# Designing a minibinder for a Peptostreptococcus protein

The target is the SMODS-associated and fused to various effectors domain-containing protein from Peptostreptococcus.

Target sequence: MKIGLFKGRHELPVKNFIFEETVNPTDLVGMRTQIHEKLKNAASVKLYVTGLTVATTEVVSYCIGNIIPITLLHYDRDTDSYFKQIVLSEQQATILKYDCGLNSL

Starting binder: GLSPAGRRRLARLLRVLPPEKRRLIARLVEAGGRVSDDEFAEIEAAFSPRQRRFVRFIRDFLGRSDARKQQYLEVFRRFRPEAYELTRELVRAQ

Predicted structure:
Amino acid sequence: MKIGLFKGRHELPVKNFIFEETVNPTDLVGMRTQIHEKLKNAASVKLYVTGLTVATTEVVSYCIGNIIPITLLHYDRDTDSYFKQIVLSEQQATILKYDCGLNSL
Amino acid sequence: GLSPAGRRRLARLLRVLPPEKRRLIARLVEAGGRVSDDEFAEIEAAFSPRQRRFVRFIRDFLGRSDARKQQYLEVFRRFRPEAYELTRELVRAQ
Repeated sequence: MKIGLFKGRHELPVKNFIFEETVNPTDLVGMRTQIHEKLKNAASVKLYVTGLTVATTEVVSYCIGNIIPITLLHYDRDTDSYFKQIVLSEQQATILKYDCGLNSL
Repeated sequence: GLSPAGRRRLARLLRVLPPEKRRLIARLVEAGGRVSDDEFAEIEAAFSPRQRRFVRFIRDFLGRSDARKQQYLEVFRRFRPEAYELTRELVRAQ
């Protein structure tokens, strides 16, 4: 799934966004609700990062906690292109989904 | 399970299990997970249905190549520290 963090902040090569309106930067519960509604069925995420750092960290935390592969795309002004940051690869997610049974002891 | 120190560290990690079950895990470690399907079925039968996921994981992990084991360790070290501690001790015990 290719998705932007915030609609309308920058021209992005995507039409789907997690936050389509201004968010309260201290309302973590509200952010988490919107993130869940957008990503609950995502097999993987390529996130175009814009704006608010708190929103970025909440998306990353959601994906790691749900073992959803996530790559961040950061705009690099000098090259007019996107830099990829692999946070959780598909291979890493596959390993983490492997049930080691520790909680069953 | 090959060194006395490695056996003691593994036993501490598994102390929630009774000694009989710990001994069965030690058998898997000493064999490198390479036991017949019949022997594994006997080992697995000694555990509750809920615990069998753990026993299957132990056999599968121990039977992976060294390269694959290192991939597991790297991911667990970053994202699941308790699984890292266990798998590190399984590798050291081999």

All structures and outcomes here are computer predictions, with nothing measured in a lab.

## The target's C-terminal tail

The first candidate is V16A+L17M+F57M; predicted binding drops far below that of its parent, the starting design. In the parent, binder loop residues Val16 and Leu17 rest against target Leu105, while Phe57 in helix 4 meets target Tyr98 and Cys100. The candidate cannot be placed reliably. Losing the aromatic ring may matter, but no replacement is isolated.

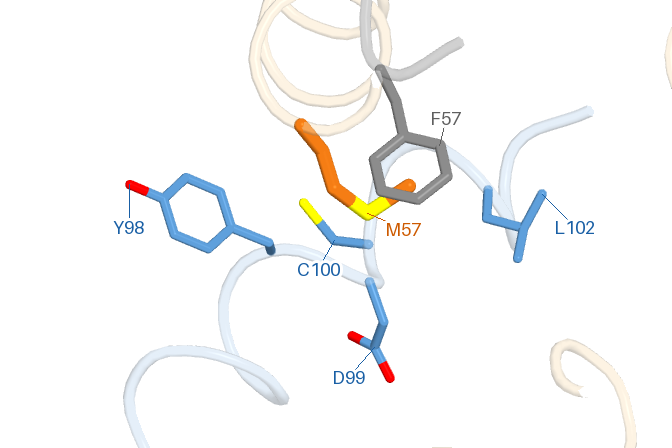
F57M near target Tyr98 and Cys100, with the old side chain gray, the new one orange and target residues blue. Dashes in these pictures mark polar contacts in a single prediction; the discussion ignores those that don't recur across predictions.

Next to the parent, R50G+F57R+V75I is predicted to bind far worse. Binder Arg50 in helix 4 originally hydrogen-bonds to target Asn103 and Ser104, and Val75 in helix 5 lies against target Gln92, Ile95 and Leu96. No dependable complex emerges. Glycine may loosen helix 4, and a charge at 57 may suit that patch poorly.

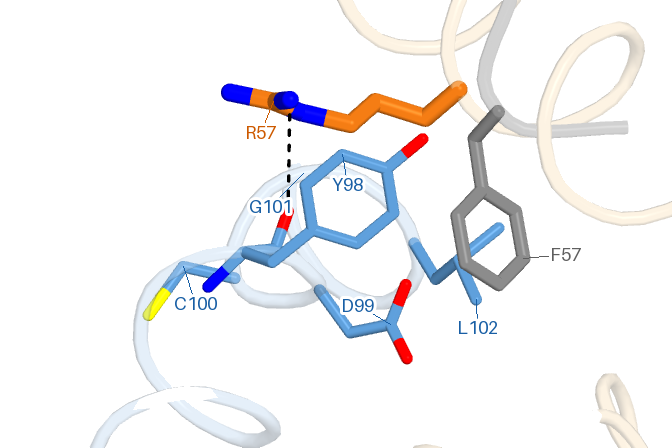
F57R near target Tyr98, Asp99 and Cys100.

Relative to the parent, Q51A is expected to bind far worse. Binder Gln51 in helix 4 only grazes target Ser104 and Leu105, yet alanine leaves the binding mode uncertain. The contacts do not explain so large a loss.

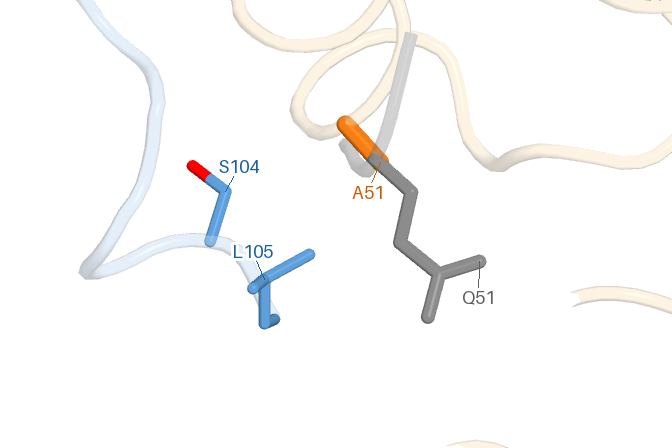
Q51A overlaid on the parent's pose, near target Ser104 and Leu105.

With L17V+R50N+R78Q, modelled binding drops. The shorter binder Val17 scarcely reaches target Leu105, and Asn50 keeps a backbone hydrogen bond to target Ser104 but loses the bond to Asn103. Position 78 in helix 5 remains marginal. A looser hold on the tail may outweigh new contacts with target Tyr98 and Cys100.

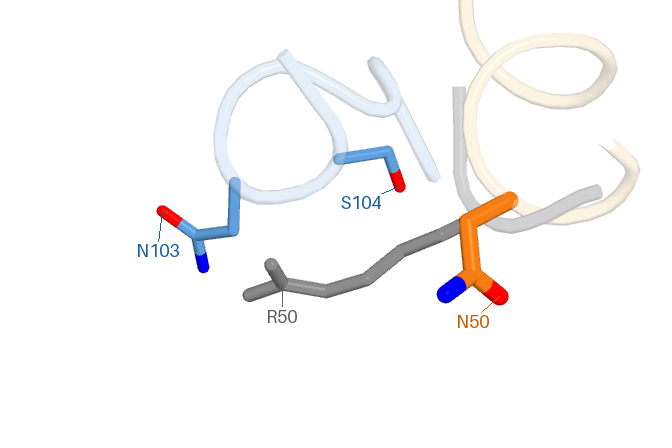
R50N beside target Asn103 and Ser104.

Compared with the parent, F57Y+D60L+R80M binds far worse in the prediction. Binder Asp60 in helix 4 originally hydrogen-bonds to target Tyr98, and loop residue Arg80 to the backbone of target Leu96. Leucine and methionine side chains cannot supply those bonds, a possible cause, though the candidate has no trustworthy pose to inspect.

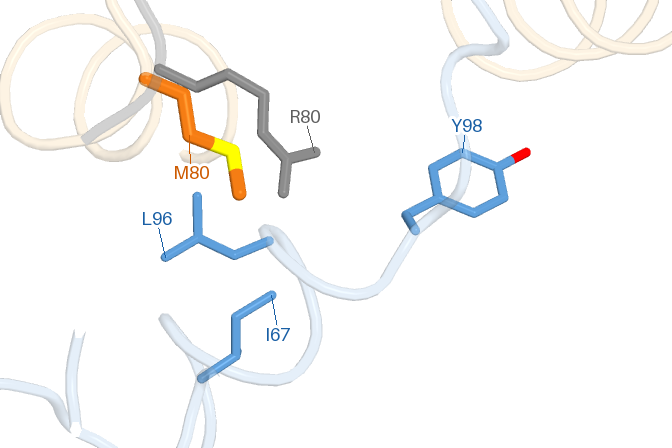
R80M overlaid on the parent's pose, near target Ile67, Leu96 and Tyr98.

F57W is expected to bind better than the parent. Binder Trp57 keeps the contacts with target Tyr98 and Cys100, reaches Asp99, and hydrogen-bonds to the Tyr98 backbone. Its larger ring system, with an NH donor, plausibly suits a loop offering both nonpolar surface and exposed backbone. Although binder Arg80 loses its bond to target Leu96, this candidate becomes the parent.

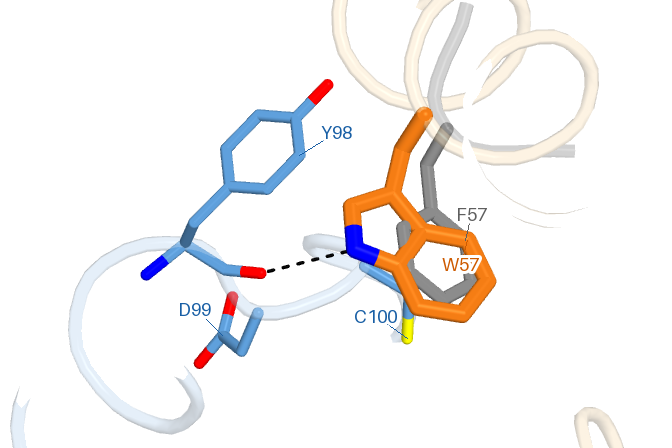
F57W beside target Tyr98, Asp99 and Cys100.

## Around target Cys100 and Leu102

Next comes A83I; computed binding drops. Binder Ala83 in helix 6 hardly meets target Cys100, whereas isoleucine presses against both Cys100 and Leu102. However, binder Trp57 loses its hydrogen bond, and Phe54 and Phe76 lose some packing. The added bulk seems to disturb more useful neighbouring contacts.

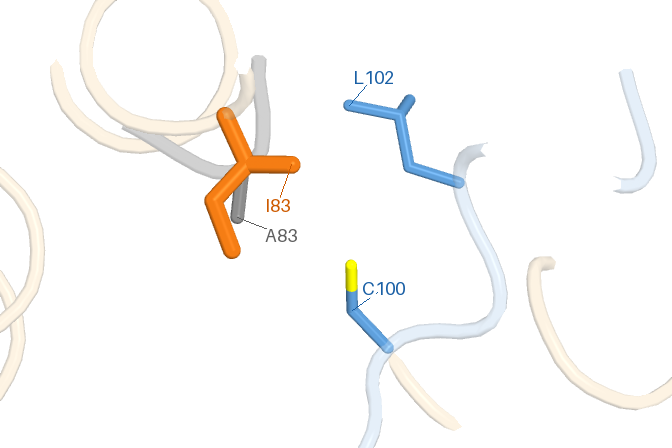
A83I beside target Cys100 and Leu102.

Next to the parent, L13H+F76Y+L86M is predicted to bind better. In binder helix 5, Tyr76 retains target Ile95 and trades Leu96 and Asp99 for Cys100. Met86 in helix 6 keeps target Leu102 but releases Cys100, and position 13 in helix 1 still only skims Leu102. Tyrosine's hydroxyl may suit the nearby target backbone, but the credit cannot be divided. All three replacements carry forward.

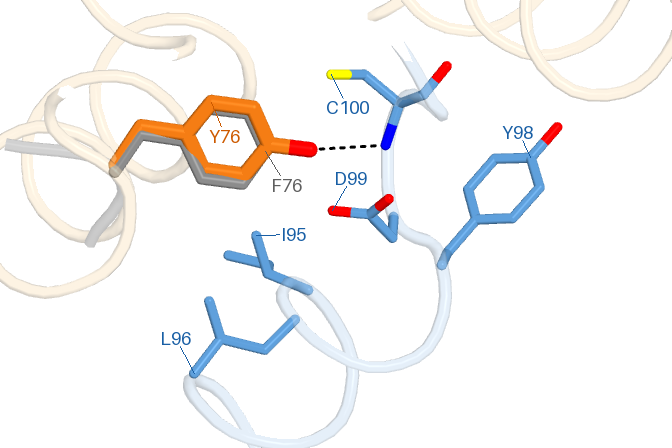
F76Y near target Ile95, Leu96 and Cys100.

## Helix 5 and the binder's periphery

Relative to the parent, D38A is expected to bind about the same. Neither side chain at this helix 3 position has a lasting target contact, which probably makes the charge dispensable. The parent stays.

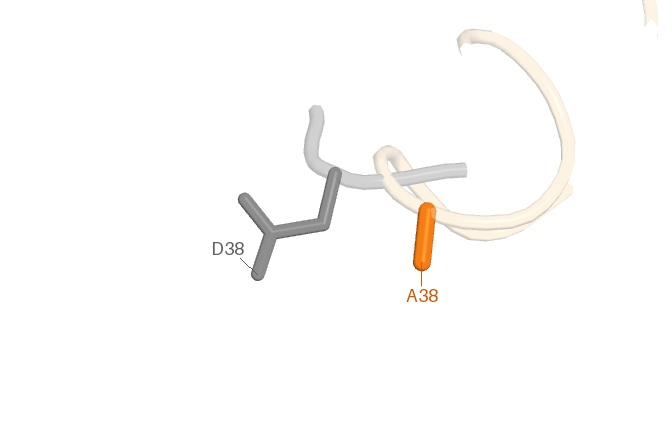
D38A, with no target residue close enough to draw.

With Y72K, predicted binding falls steeply. Binder Tyr72 in helix 5 leans on target Ile95, and the lysine candidate finds no reliable placement. A flexible, charged side chain is presumably a poor substitute for a ring covering a hydrophobic residue.

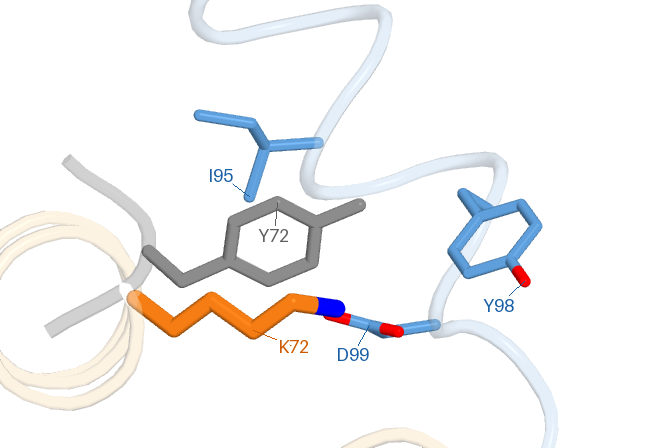
Y72K near target Ile95, Tyr98 and Asp99.

Against the parent, R50N+V75R+Y76L is modelled as binding far worse. In the parent, binder Arg50 holds target Ser104, while Val75 and Tyr76 share target Ile95. The new arrangement is uncertain. R50N also appeared in a milder loss, suggesting that the bulky charge at 75 or the missing ring at 76 adds harm.

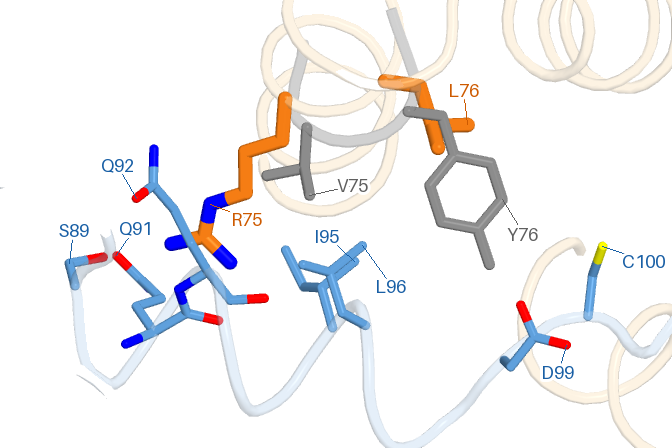
V75R+Y76L overlaid on the parent's pose, near target Gln92, Ile95, Leu96 and Cys100.

V16P+P18S+R64F is expected to bind better than the parent. All three sit in binder loops: Pro16 meets target Leu105 as valine did, and positions 18 and 64 have no persistent contact before or after. Elsewhere, binder Arg53 exchanges its salt bridge with target Asp99 for a hydrogen bond to the Lys97 backbone. Proline may stiffen its loop, but the contacts offer no clear explanation. This candidate becomes the parent.

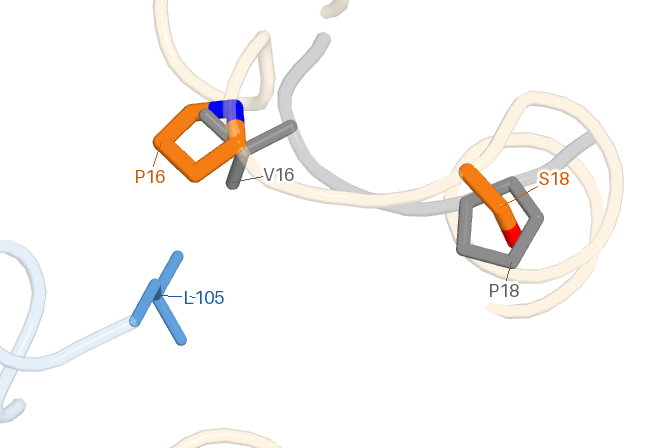
V16P+P18S shown with target Leu105.

## The face formed by helices 4 and 5

With W57A+R80N+E85R, modelled binding drops sharply. Alanine removes the binder's ring from target Tyr98 and Cys100, and asparagine shortens the side chain resting on target Leu96. Binder Glu85 in helix 6 has no regular partner to lose. No convincing complex forms, and the missing tryptophan is the likeliest, though unproven, cause.

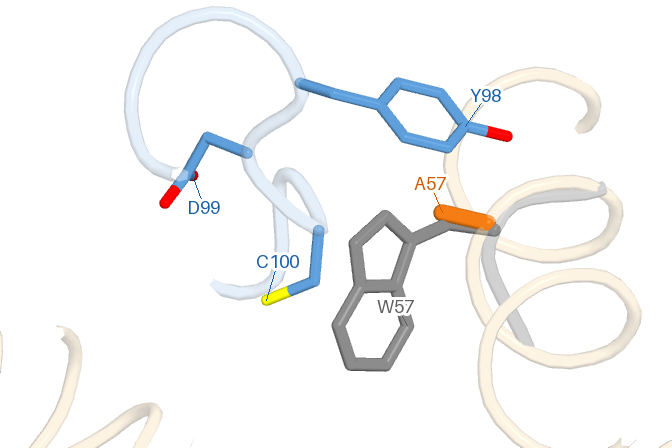
W57A overlaid on the parent's pose, near target Tyr98, Asp99 and Cys100.

Next to the parent, H13Y+W57F+Q71E is predicted to bind worse. Binder Tyr13 now settles against target Leu102, and Glu71 in helix 5 hydrogen-bonds to target Gln91. Binder Phe57 preserves the packing but loses the bond to target Tyr98, while binder Arg53 and Tyr76 also lose bonds to the target backbone. This fits the earlier advantage of tryptophan alone.

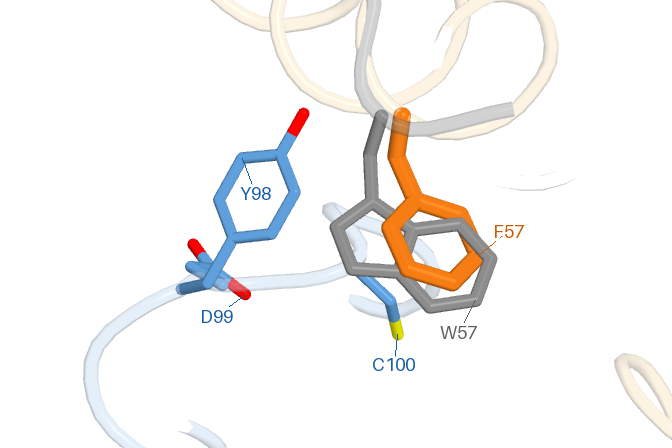
W57F beside target Tyr98, Asp99 and Cys100.

Relative to the parent, R50F+V75M+R78A is expected to bind far worse. Binder Arg50 and Arg78 hydrogen-bond to the backbone of target Ser104 and Val87, respectively, and neither new side chain can donate such a bond. Methionine might also crowd the target helix, but the pose is too uncertain to tell.

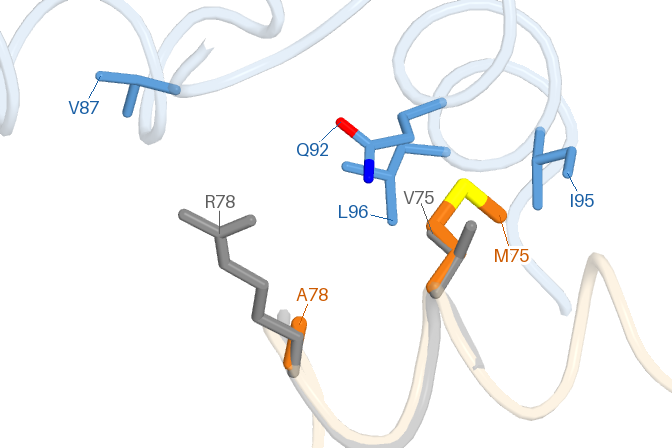
V75M+R78A overlaid on the parent's pose, near target Val87, Gln92, Ile95 and Leu96.

With W57D alone, computed binding plunges. Aspartate offers neither the broad surface that binder Trp57 lays on target Tyr98 and Cys100 nor its hydrogen-bond donor, and no credible placement remains. Repulsion from target Asp99 may add to the loss.

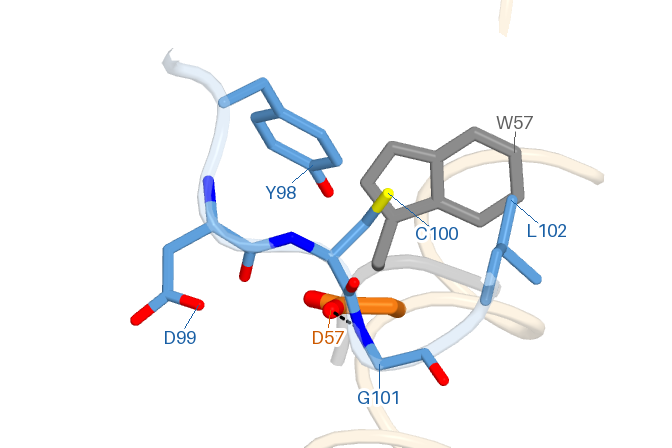
W57D near target Tyr98, Asp99 and Cys100.

## Loops at the rim

Compared with the parent, S48T binds about equally well in the prediction. Neither residue in this binder loop consistently reaches the target, so the extra methyl group probably has little to act on. It is not kept.

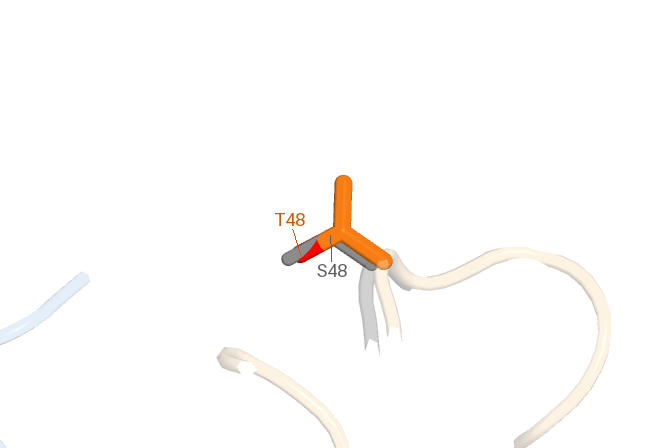
S48T, with no target residue near enough to show.

E82D is expected to bind about as well as the parent. Binder loop residue Glu82 only brushes target Leu102 and Asn103, whereas aspartate hydrogen-bonds to Asn103. Binder Arg53 and Tyr76 meanwhile lose their bonds to target Lys97 and Cys100, so gains and losses may cancel. The parent stays.

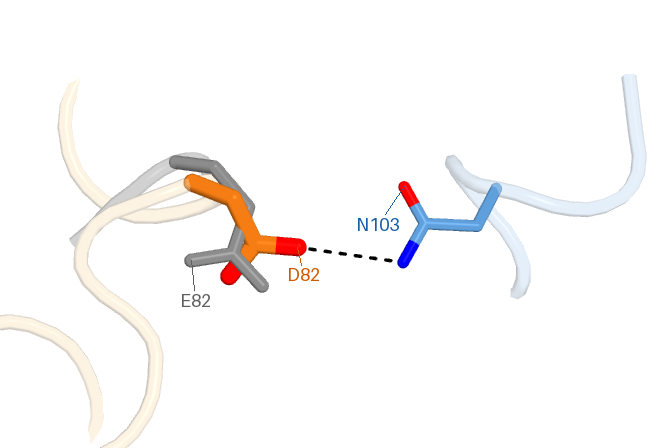
E82D beside target Asn103.

## The whole interface

The best design carries L13H+V16P+P18S+F57W+R64F+F76Y+L86M. It is predicted to bind far better than the start, with a confidently modelled interface.

Final binder: GLSPAGRRRLARHLRPLSPEKRRLIARLVEAGGRVSDDEFAEIEAAFSPRQRRFVRWIRDFLGFSDARKQQYLEVYRRFRPEAYEMTRELVRAQ

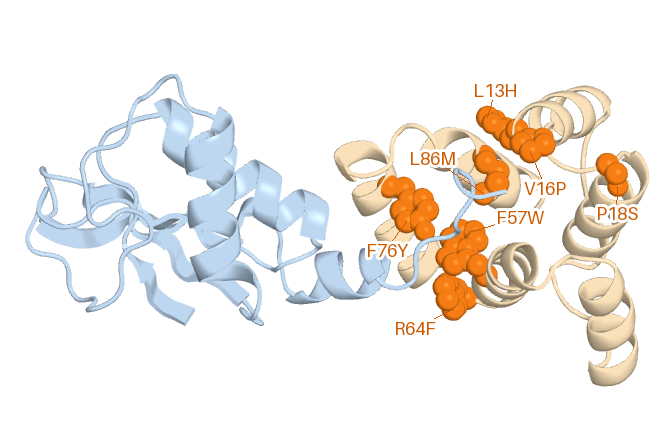
The final complex, with the target pale blue, the binder pale orange and side chains that differ from the start as orange spheres.

The predictions favor a binder that covers the target's hydrophobic side chains while hydrogen-bonding to its exposed backbone. The clearest preference is tryptophan at binder position 57, which does both at target Tyr98, with binder Asp60 alongside.

Around target Ile95 and Leu96, the favored surface is aromatic or compact and nonpolar: binder Tyr72, Val75, Tyr76 and the untested Phe79. Target Leu102 and Leu105 take nonpolar cover from binder Pro16, Leu17, Met86 and the untested Phe54. Binder Arg50, Arg53 and Arg78 supply bonds to the target backbone and Arg80 rests on target Leu96, though none is tested alone. Binder Gln51 is worth keeping despite its sparse contacts.

The predictions argue against small or charged residues at binder position 57, lysine at 72, isoleucine's bulk at 83 and, less certainly, charge at 75 or loss of the interface arginines. They give no advantage to extra contacts that come at the cost of existing bonds to the backbone of target Tyr98 and Cys100.